Target sequence: MYSVMLVDDSKLTRSFLKDQLTNSNYHVIAEAADGLEAIELFRLHKPDVTVLDIMIPYYCGMSCLRKMLEIDPTSSIIMCSSIGQQYHIQQSLCLGAKDYIVKPQFNSLKTVLDNVISSI

Starting binder sequence: SDDDDVGASREELEELGAEAMRQFESLERLGRGTRRELREIRRMLRRFKRDFQRKSRRSLFRQLYPIAVRIALIHRRAYAAAQ

The target is the chemotaxis protein CheY from Pontibacillus, and the binder is a helical minibinder of 83 residues. At one side of the site, binder helix 2 meets target Ser10, Lys11, Leu12 and Ser15. Binder helix 4 runs from target Asp19 and Phe16, past Pro104 and Val102, to Ile83 and Gln85. All structures and binding outcomes here come from computation, not from experiment.

Substitutions always refer to the binder, and each mutant is built from and compared with the best design so far.

## Mutant 1

Q: What does Glu19Asp + Leu64Phe + Gln83Arg do to the starting design?

A: Computed binding goes down sharply, and no reliable complex is predicted. Binder Glu19 hydrogen-bonds to target Ser10 and the Lys11 backbone, which the shorter aspartate may not reach. Phenylalanine could also crowd target Leu12, where binder Leu64 rests. The starting design stays.

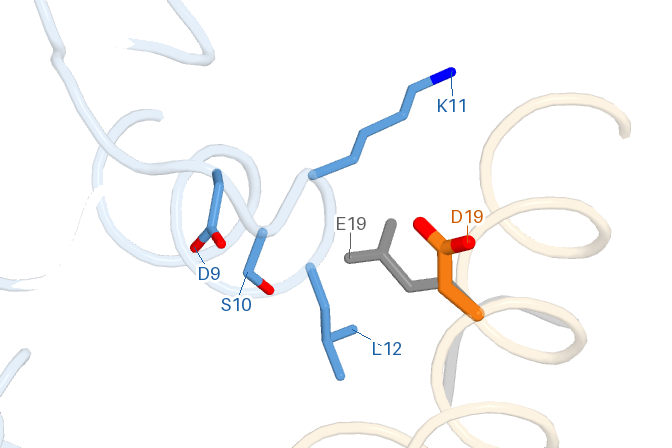
Glu19Asp is overlaid on the earlier complex near target Ser10 and Lys11, with the old side chain gray, the new one orange and target residues blue. Dashes in these pictures mark polar contacts in a single prediction; only those that persist from model to model count as bonds in the text.

## Mutant 2

Q: How does the design fare with Ala8Tyr + Phe61Arg + Ala72Leu?

A: The modelled interaction gets stronger. In a binder loop, Ala8 has no lasting contact, whereas tyrosine lies against target Ser15 and hydrogen-bonds to its backbone and to target Asp19. On helix 4, Phe61 only rests against target Ser15, Phe16 and Asp19. Arginine still touches Ser15 and Phe16, but adds hydrogen bonding to Ser15 and a salt bridge to Asp19, which plausibly suits this polar edge better.

Binder Leu72 extends alanine's contact with target Pro104 to Lys103 and Phe106. No single substitution can take the credit, and all three are carried forward in the best design so far.

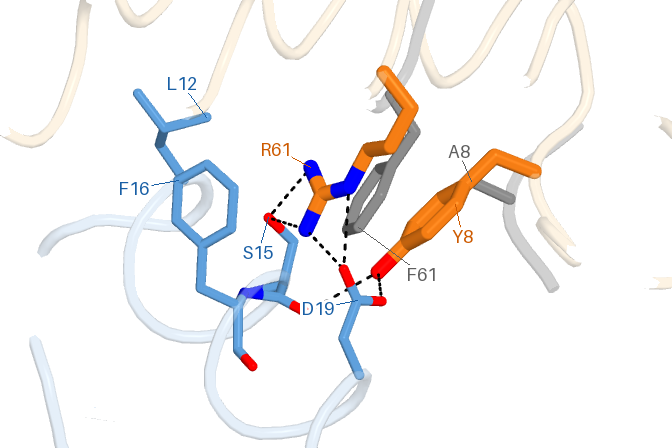
Phe61Arg and Ala8Tyr are shown with target Ser15, Phe16 and Asp19.

## Mutant 3

Q: What follows from three small or midsized polar replacements, Tyr8Gln + Arg76Ser + Ala80Gln?

A: The modelled interaction gets much weaker, leaving the binder's placement uncertain, and the mutant is dropped. Binder Arg76 lies along target Ser82 and Val102 and hydrogen-bonds to the Lys103 backbone. Serine is probably too short for that, and the binder also loses the Tyr8 ring against target Ser15.

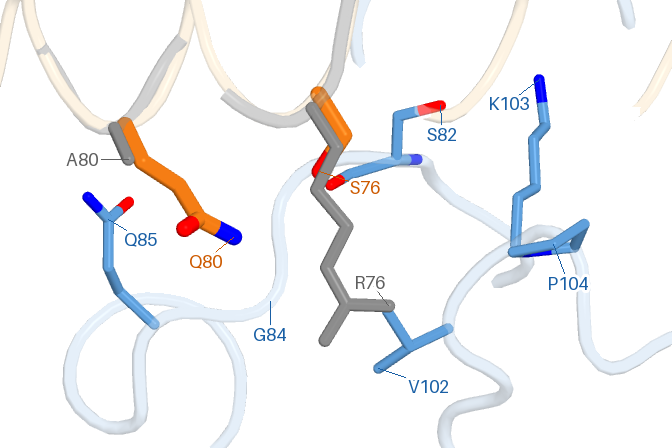
Arg76Ser and Ala80Gln are overlaid on the earlier complex near target Ser82, Gln85, Val102 and Lys103.

## Mutant 4

Q: Which way does Tyr8Phe + Glu19Trp + Tyr65Met move computed binding?

A: It goes far down, with no dependable structure, so nothing is kept. Phenylalanine lacks the hydroxyl that lets binder Tyr8 hydrogen-bond, and methionine replaces the ring that binder Tyr65 sets against target Phe16. Binder Glu19 only grazes the target at this stage, but tryptophan may be too bulky there.

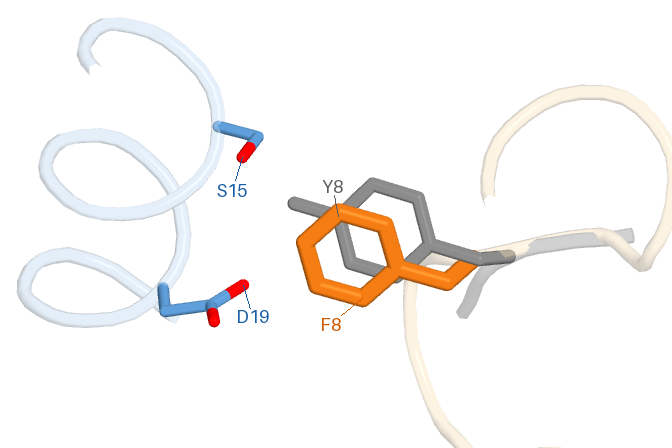
Tyr8Phe is superimposed on the earlier complex beside target Ser15 and Asp19.

## Mutant 5

Q: What happens with Tyr8Leu + Leu16Met + Arg61Tyr?

A: Computed binding falls steeply, and the mutant, which has no clear docking position, is set aside. Leucine cannot reproduce the side-chain hydrogen bonds of binder Tyr8, nor tyrosine the salt bridge of binder Arg61. Target Asp19 thus loses both partners, a likely cause.

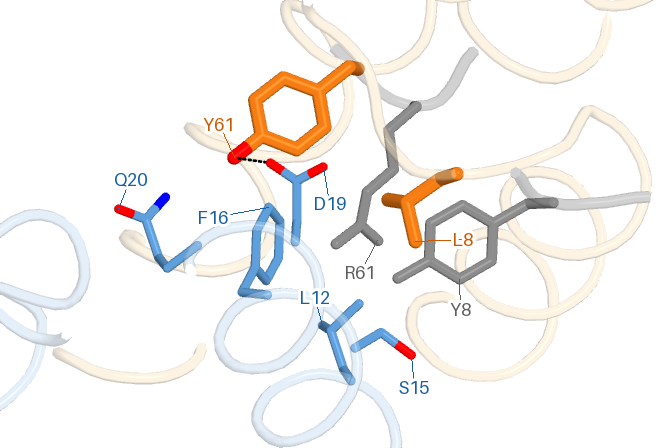
Arg61Tyr and Tyr8Leu appear with target Ser15, Phe16 and Asp19.

## Mutant 6

Q: What is the effect of Tyr8Phe + Leu72Gly + Arg76Val?

A: The modelled interaction becomes far weaker, too uncertain to show new contacts, and the substitutions are discarded. Glycine removes the side chain covering target Lys103, Pro104 and Phe106, and may loosen binder helix 4. The binder also gives up the Tyr8 hydroxyl and the reach of Arg76.

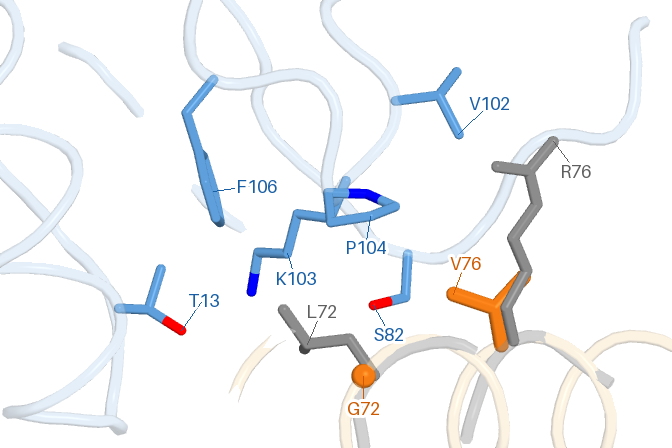
Arg76Val and Leu72Gly are overlaid on the earlier complex by target Val102, Lys103, Pro104 and Phe106.

## Mutant 7

Q: Does Glu19Ile + Ala80Ile + Gln83Asn help or hurt?

A: Computed binding goes down a long way, and the mutant is rejected without a trustworthy complex. Binder Glu19 and Ala80 only brush the target, while the terminal Gln83 leans on target Gln85. These modest contacts do not explain so large a loss.

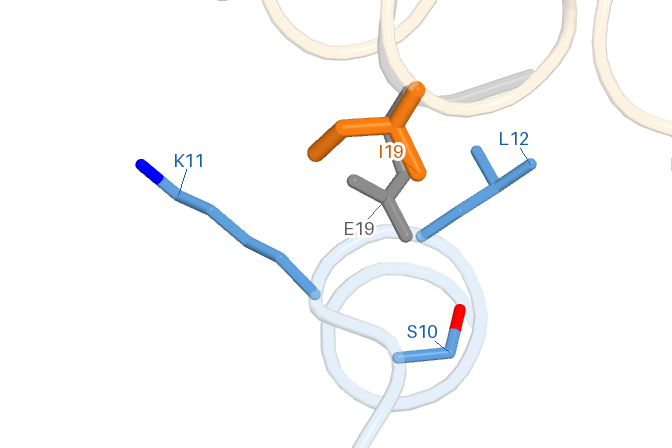
Glu19Ile is shown beside target Ser10, Lys11 and Leu12.

## Mutant 8

Q: How does the interface respond to Leu16Asn + Arg61His + Ala68Glu?

A: The modelled interaction weakens greatly, with no settled arrangement, so the best design so far stands. Binder Leu16 and Ala68 both touch target Leu12, and a charged glutamate may be costly to bury there. Histidine, shorter than arginine and mostly neutral, is unlikely to preserve the salt bridge to target Asp19.

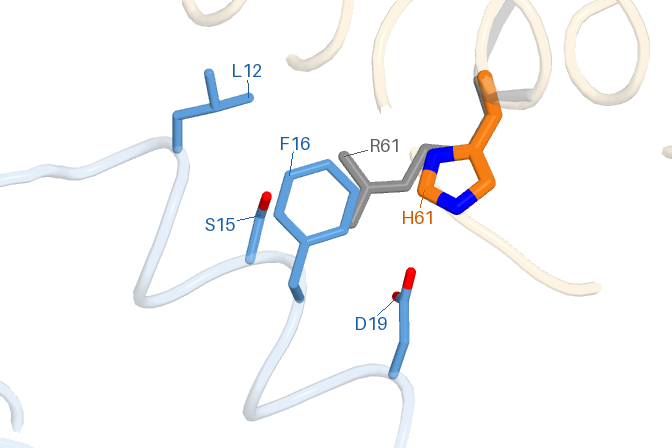
Arg61His is placed on the earlier complex near target Ser15, Phe16 and Asp19.

## Mutant 9

Q: Where does Leu16Thr + Glu19Gln + Ala80Ser lead?

A: It leads to much lower computed binding and an unresolved complex, and is not kept. Of the replaced binder residues, Leu16 is the most engaged, nestling against target Lys11, Leu12 and Ser15. The smaller threonine may cover that patch poorly, and it is less favorable in a helix.

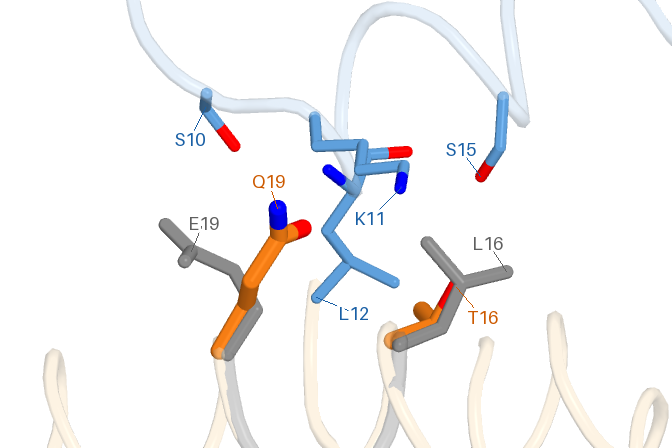
Leu16Thr and Glu19Gln are overlaid on the earlier complex with target Ser10, Lys11, Leu12 and Ser15.

## Mutant 10

Q: What comes of Glu19Thr + Arg76Gln + Tyr79Leu?

A: Computed binding drops heavily, the binder cannot be placed reliably, and the mutant is left behind. Near the end of helix 4, binder Tyr79 spans target Met55, Ser82 and Ile83. Leucine offers less surface, and glutamine may fall short of the target Lys103 backbone that arginine reaches.

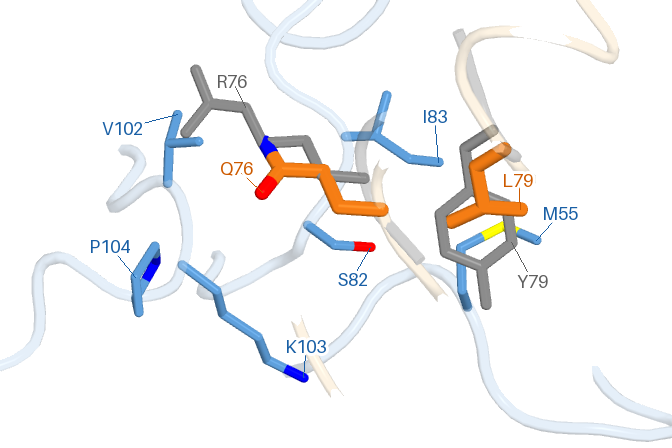
Arg76Gln and Tyr79Leu appear among target Met55, Ser82, Ile83 and Val102.

## Mutant 11

Q: How does Leu16Trp + Leu64Val + Arg76Asp compare with the best design so far?

A: Its modelled interaction is far weaker, with no credible fit, and it is dropped. Aspartate puts a short, negative side chain where arginine donates a hydrogen bond to the target Lys103 backbone. The other substitutions reshape the surface facing target Leu12, where tryptophan may be too large.

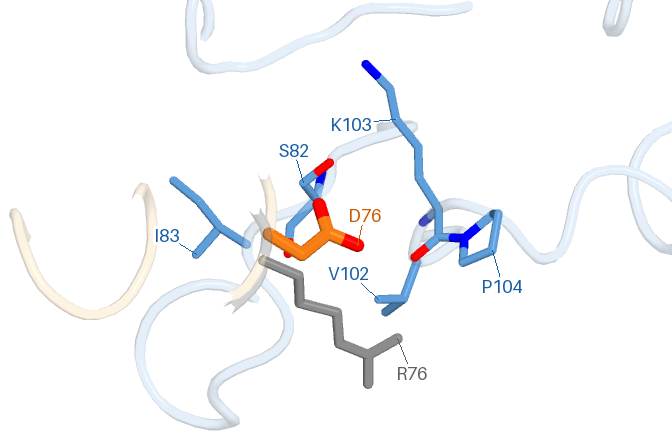
Arg76Asp is superimposed on the earlier complex near target Ser82, Val102 and Lys103.

## Mutant 12

Q: What does Gln23Asn + Leu64Trp + Val69Phe bring?

A: It brings a large fall in computed binding and no well-defined complex, so it is discarded. Binder Gln23 hydrogen-bonds to target Ser10, perhaps beyond asparagine's reach. Binder Leu64 and Val69 sit against target Leu12 and Pro104 respectively, and big rings may not fit those spaces.

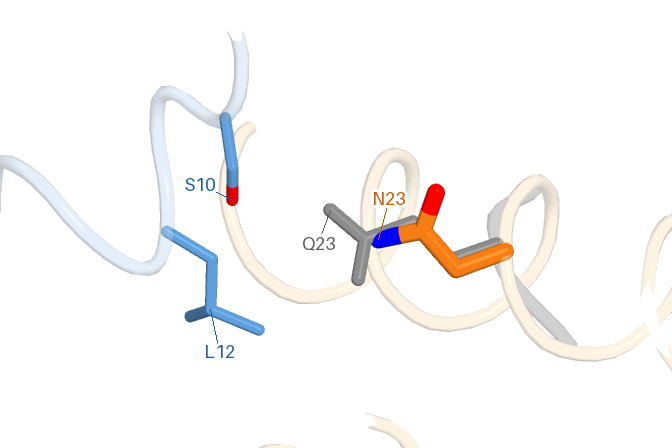
Gln23Asn is overlaid on the earlier complex beside target Ser10 and Leu12.

## Mutant 13

Q: Is the modelled interaction stronger or weaker with Tyr8Leu + Met44Asp + Arg61Lys?

A: It is much weaker, its geometry is in doubt, and nothing carries forward. Lysine retains the charge facing target Asp19 but lacks arginine's broad hydrogen-bonding group, and the binder's Tyr8 hydroxyl is gone. Binder Met44, on helix 3, has no regular target contact, so any effect of aspartate there may come through the fold.

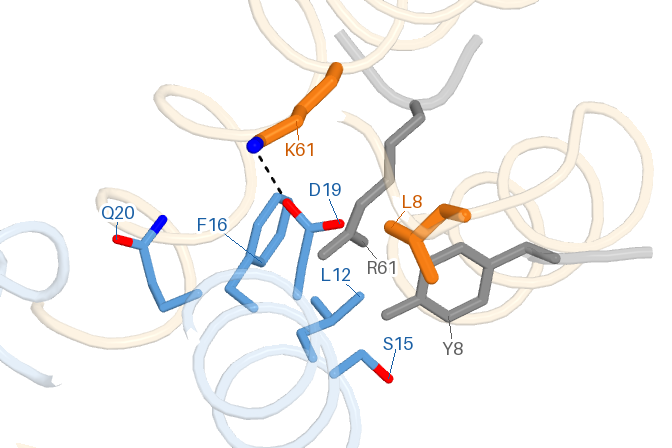
Arg61Lys and Tyr8Leu are shown with target Ser15, Phe16 and Asp19.

## Mutant 14

Q: What is the result of Tyr8Met + Glu15Gln + Leu16Gly?

A: Computed binding goes down markedly, with no convincing complex, and the mutant is set aside. Glutamine cannot keep the salt bridge between binder Glu15 and target Lys11, and glycine strips away the neighboring hydrophobic contact. Methionine probably forfeits tyrosine's hydrogen bonds to target Ser15 and Asp19.

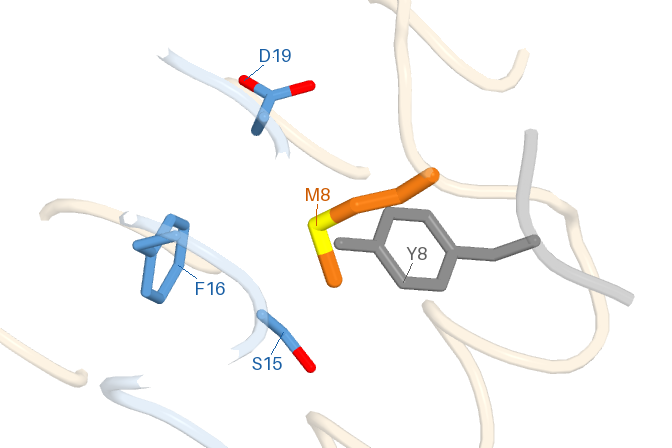
Tyr8Met appears next to target Ser15, Phe16 and Asp19.

## Mutant 15

Q: How does Leu16Val + Gln23Asp + Arg76Leu turn out?

A: The modelled interaction gets far weaker and the docking is unclear, so the best design so far remains. Each side chain is shortened: valine may pull away from target Leu12, and aspartate from target Ser10. Leucine's side chain cannot hydrogen-bond to the target Lys103 backbone as arginine can.

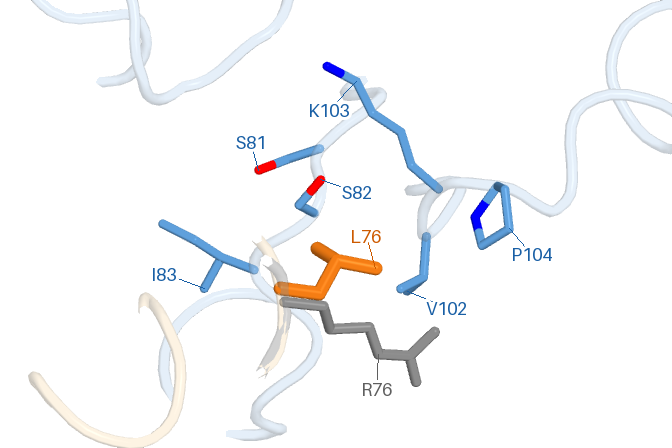
Arg76Leu is placed on the earlier complex near target Ser82, Val102 and Lys103.

## Mutant 16

Q: What changes with Leu16Met + Arg61Val + Leu64Gly?

A: Computed binding sinks a long way, no firm structure emerges, and the mutant is rejected. Valine has neither the length nor the charge that binder Arg61 presents to target Asp19. Glycine removes the side chain touching target Leu12, and both substitutions could destabilize binder helix 4.

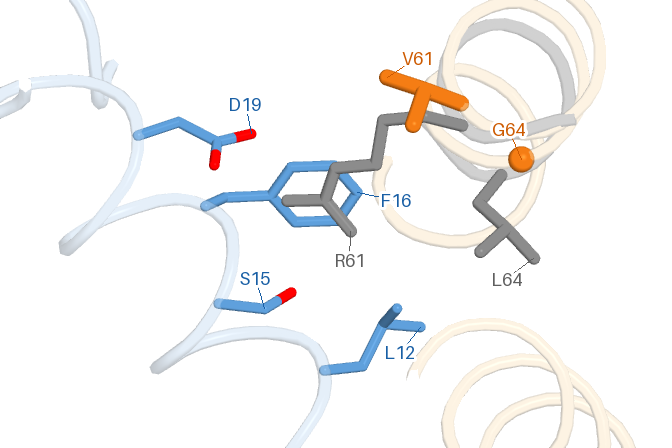
Arg61Val and Leu64Gly are overlaid on the earlier complex with target Leu12, Ser15, Phe16 and Asp19.

## Mutant 17

Q: What happens with Leu16Phe + Ala68Gln + His75Lys?

A: Computed binding goes up sharply, and this becomes the best design so far. Binder Phe16 meets target Lys11, Leu12 and Ser15, just as leucine does, and binder Gln68 keeps alanine's partners, target Leu12 and Phe16. The larger side chains may fill the same spaces more snugly. Neither histidine nor lysine at binder position 75 holds a steady contact.

Elsewhere, binder Glu19 now lies against target Leu12 and hydrogen-bonds to its backbone. Binder Leu64 leaves Leu12, and binder Arg76 loses its hydrogen bond to target Lys103. This suggests a small resettling of the interface, although the gain cannot be assigned to any one substitution.

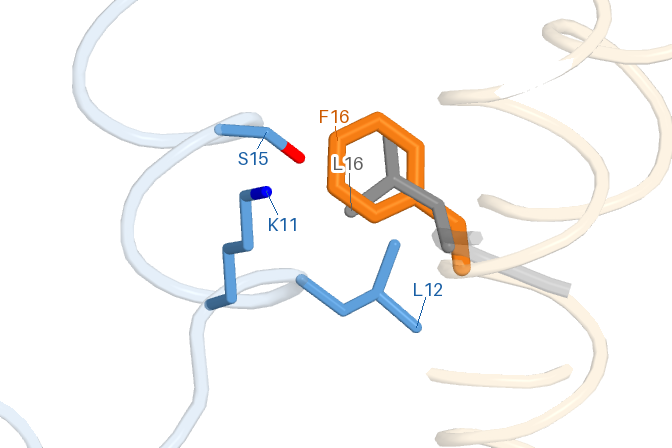
Leu16Phe is shown with target Lys11, Leu12 and Ser15.

## Mutant 18

Q: How does the design respond to Glu19Arg + Arg61Lys + Ala80Lys?

A: The modelled interaction gets much weaker, with no reliable placement, and the mutant is dropped. Binder Glu19 hydrogen-bonds to target Ser10 and the backbone of Lys11 and Leu12. These lie at the start of a target helix, where exposed backbone NH groups generally welcome a negative side chain. Arginine probably suits that spot poorly, though the lysines may contribute.

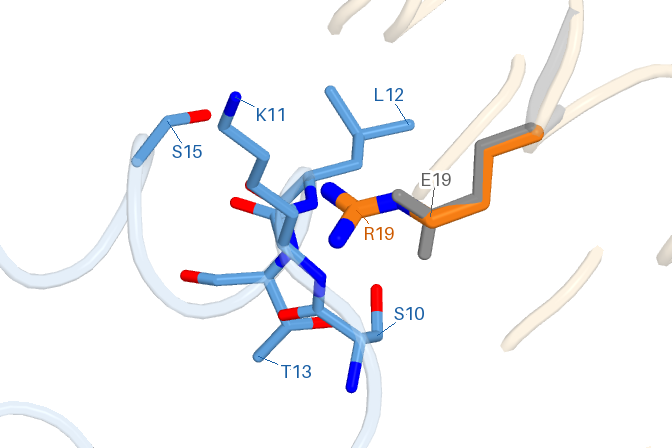
Glu19Arg is superimposed on the earlier complex near target Ser10, Lys11 and Leu12.

## Mutant 19

Q: Which way does computed binding go with Arg61Lys + Leu72Met + Ala80Lys?

A: It goes far down, so the mutant is not kept, although its contacts can be read. Binder Lys61 retains the salt bridge to target Asp19 and the contact with target Phe16, but loses arginine's hydrogen bonds to Ser15. Binder Met72 keeps leucine's partners and adds target Thr13, while Lys80, like alanine, only skims target Gln85.

Binder Leu64 returns to target Leu12, but binder Glu19 and Tyr79 stop pressing against target Leu12 and Ser82 respectively. Charge alone may be insufficient at binder position 61, though that substitution is never tested by itself.

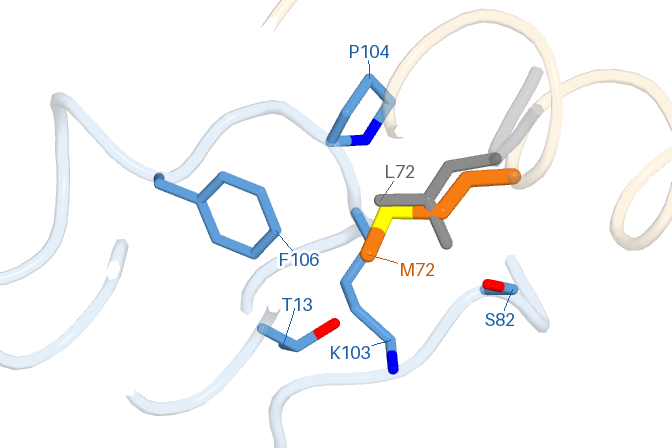
Leu72Met appears among target Thr13, Lys103, Pro104 and Phe106.

## What the predictions favor

The best design overall is mutant 17, with far stronger computed binding than the start. It carries Ala8Tyr + Leu16Phe + Phe61Arg + Ala68Gln + Ala72Leu + His75Lys.

Final binder sequence: SDDDDVGYSREELEEFGAEAMRQFESLERLGRGTRRELREIRRMLRRFKRDFQRKSRRSLRRQLYPIQVRILLIKRRAYAAAQ

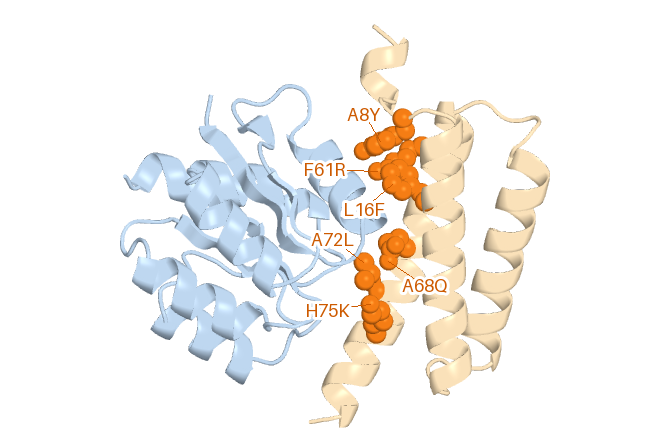
The final complex shows the target in pale blue and the binder in pale orange, with side chains that differ from the start as orange spheres.

Because substitutions always come in threes, preferences at single positions are inferences. At target Ser15 and Asp19, the predictions favor side chains that combine close contact with hydrogen bonding: binder Tyr8 and the positively charged Arg61. Around target Ser10 and Lys11, they favor long acidic or polar residues, namely binder Glu15, Glu19 and Gln23.

The target's hydrophobic residues appear to need well-fitted cover. Binder Phe16 and Gln68 lie over target Leu12, and binder Tyr65 and Gln68 over target Phe16. The aliphatic binder residues Val69, Leu72 and Leu73 gather around target Pro104. Farther along, the long binder Arg76 reaches target Val102, and the ring of binder Tyr79 covers target Met55, Ser82 and Ile83.

The predictions disfavor combinations that replace binder Tyr8, Glu19, Arg61 or Arg76, even with similar residues. The same goes for those that shrink binder position 16, put a negative charge at position 68, or introduce glycine into the contacting helices. What they favor is a snug, largely hydrophobic center, bordered by polar side chains long enough to reach their partners.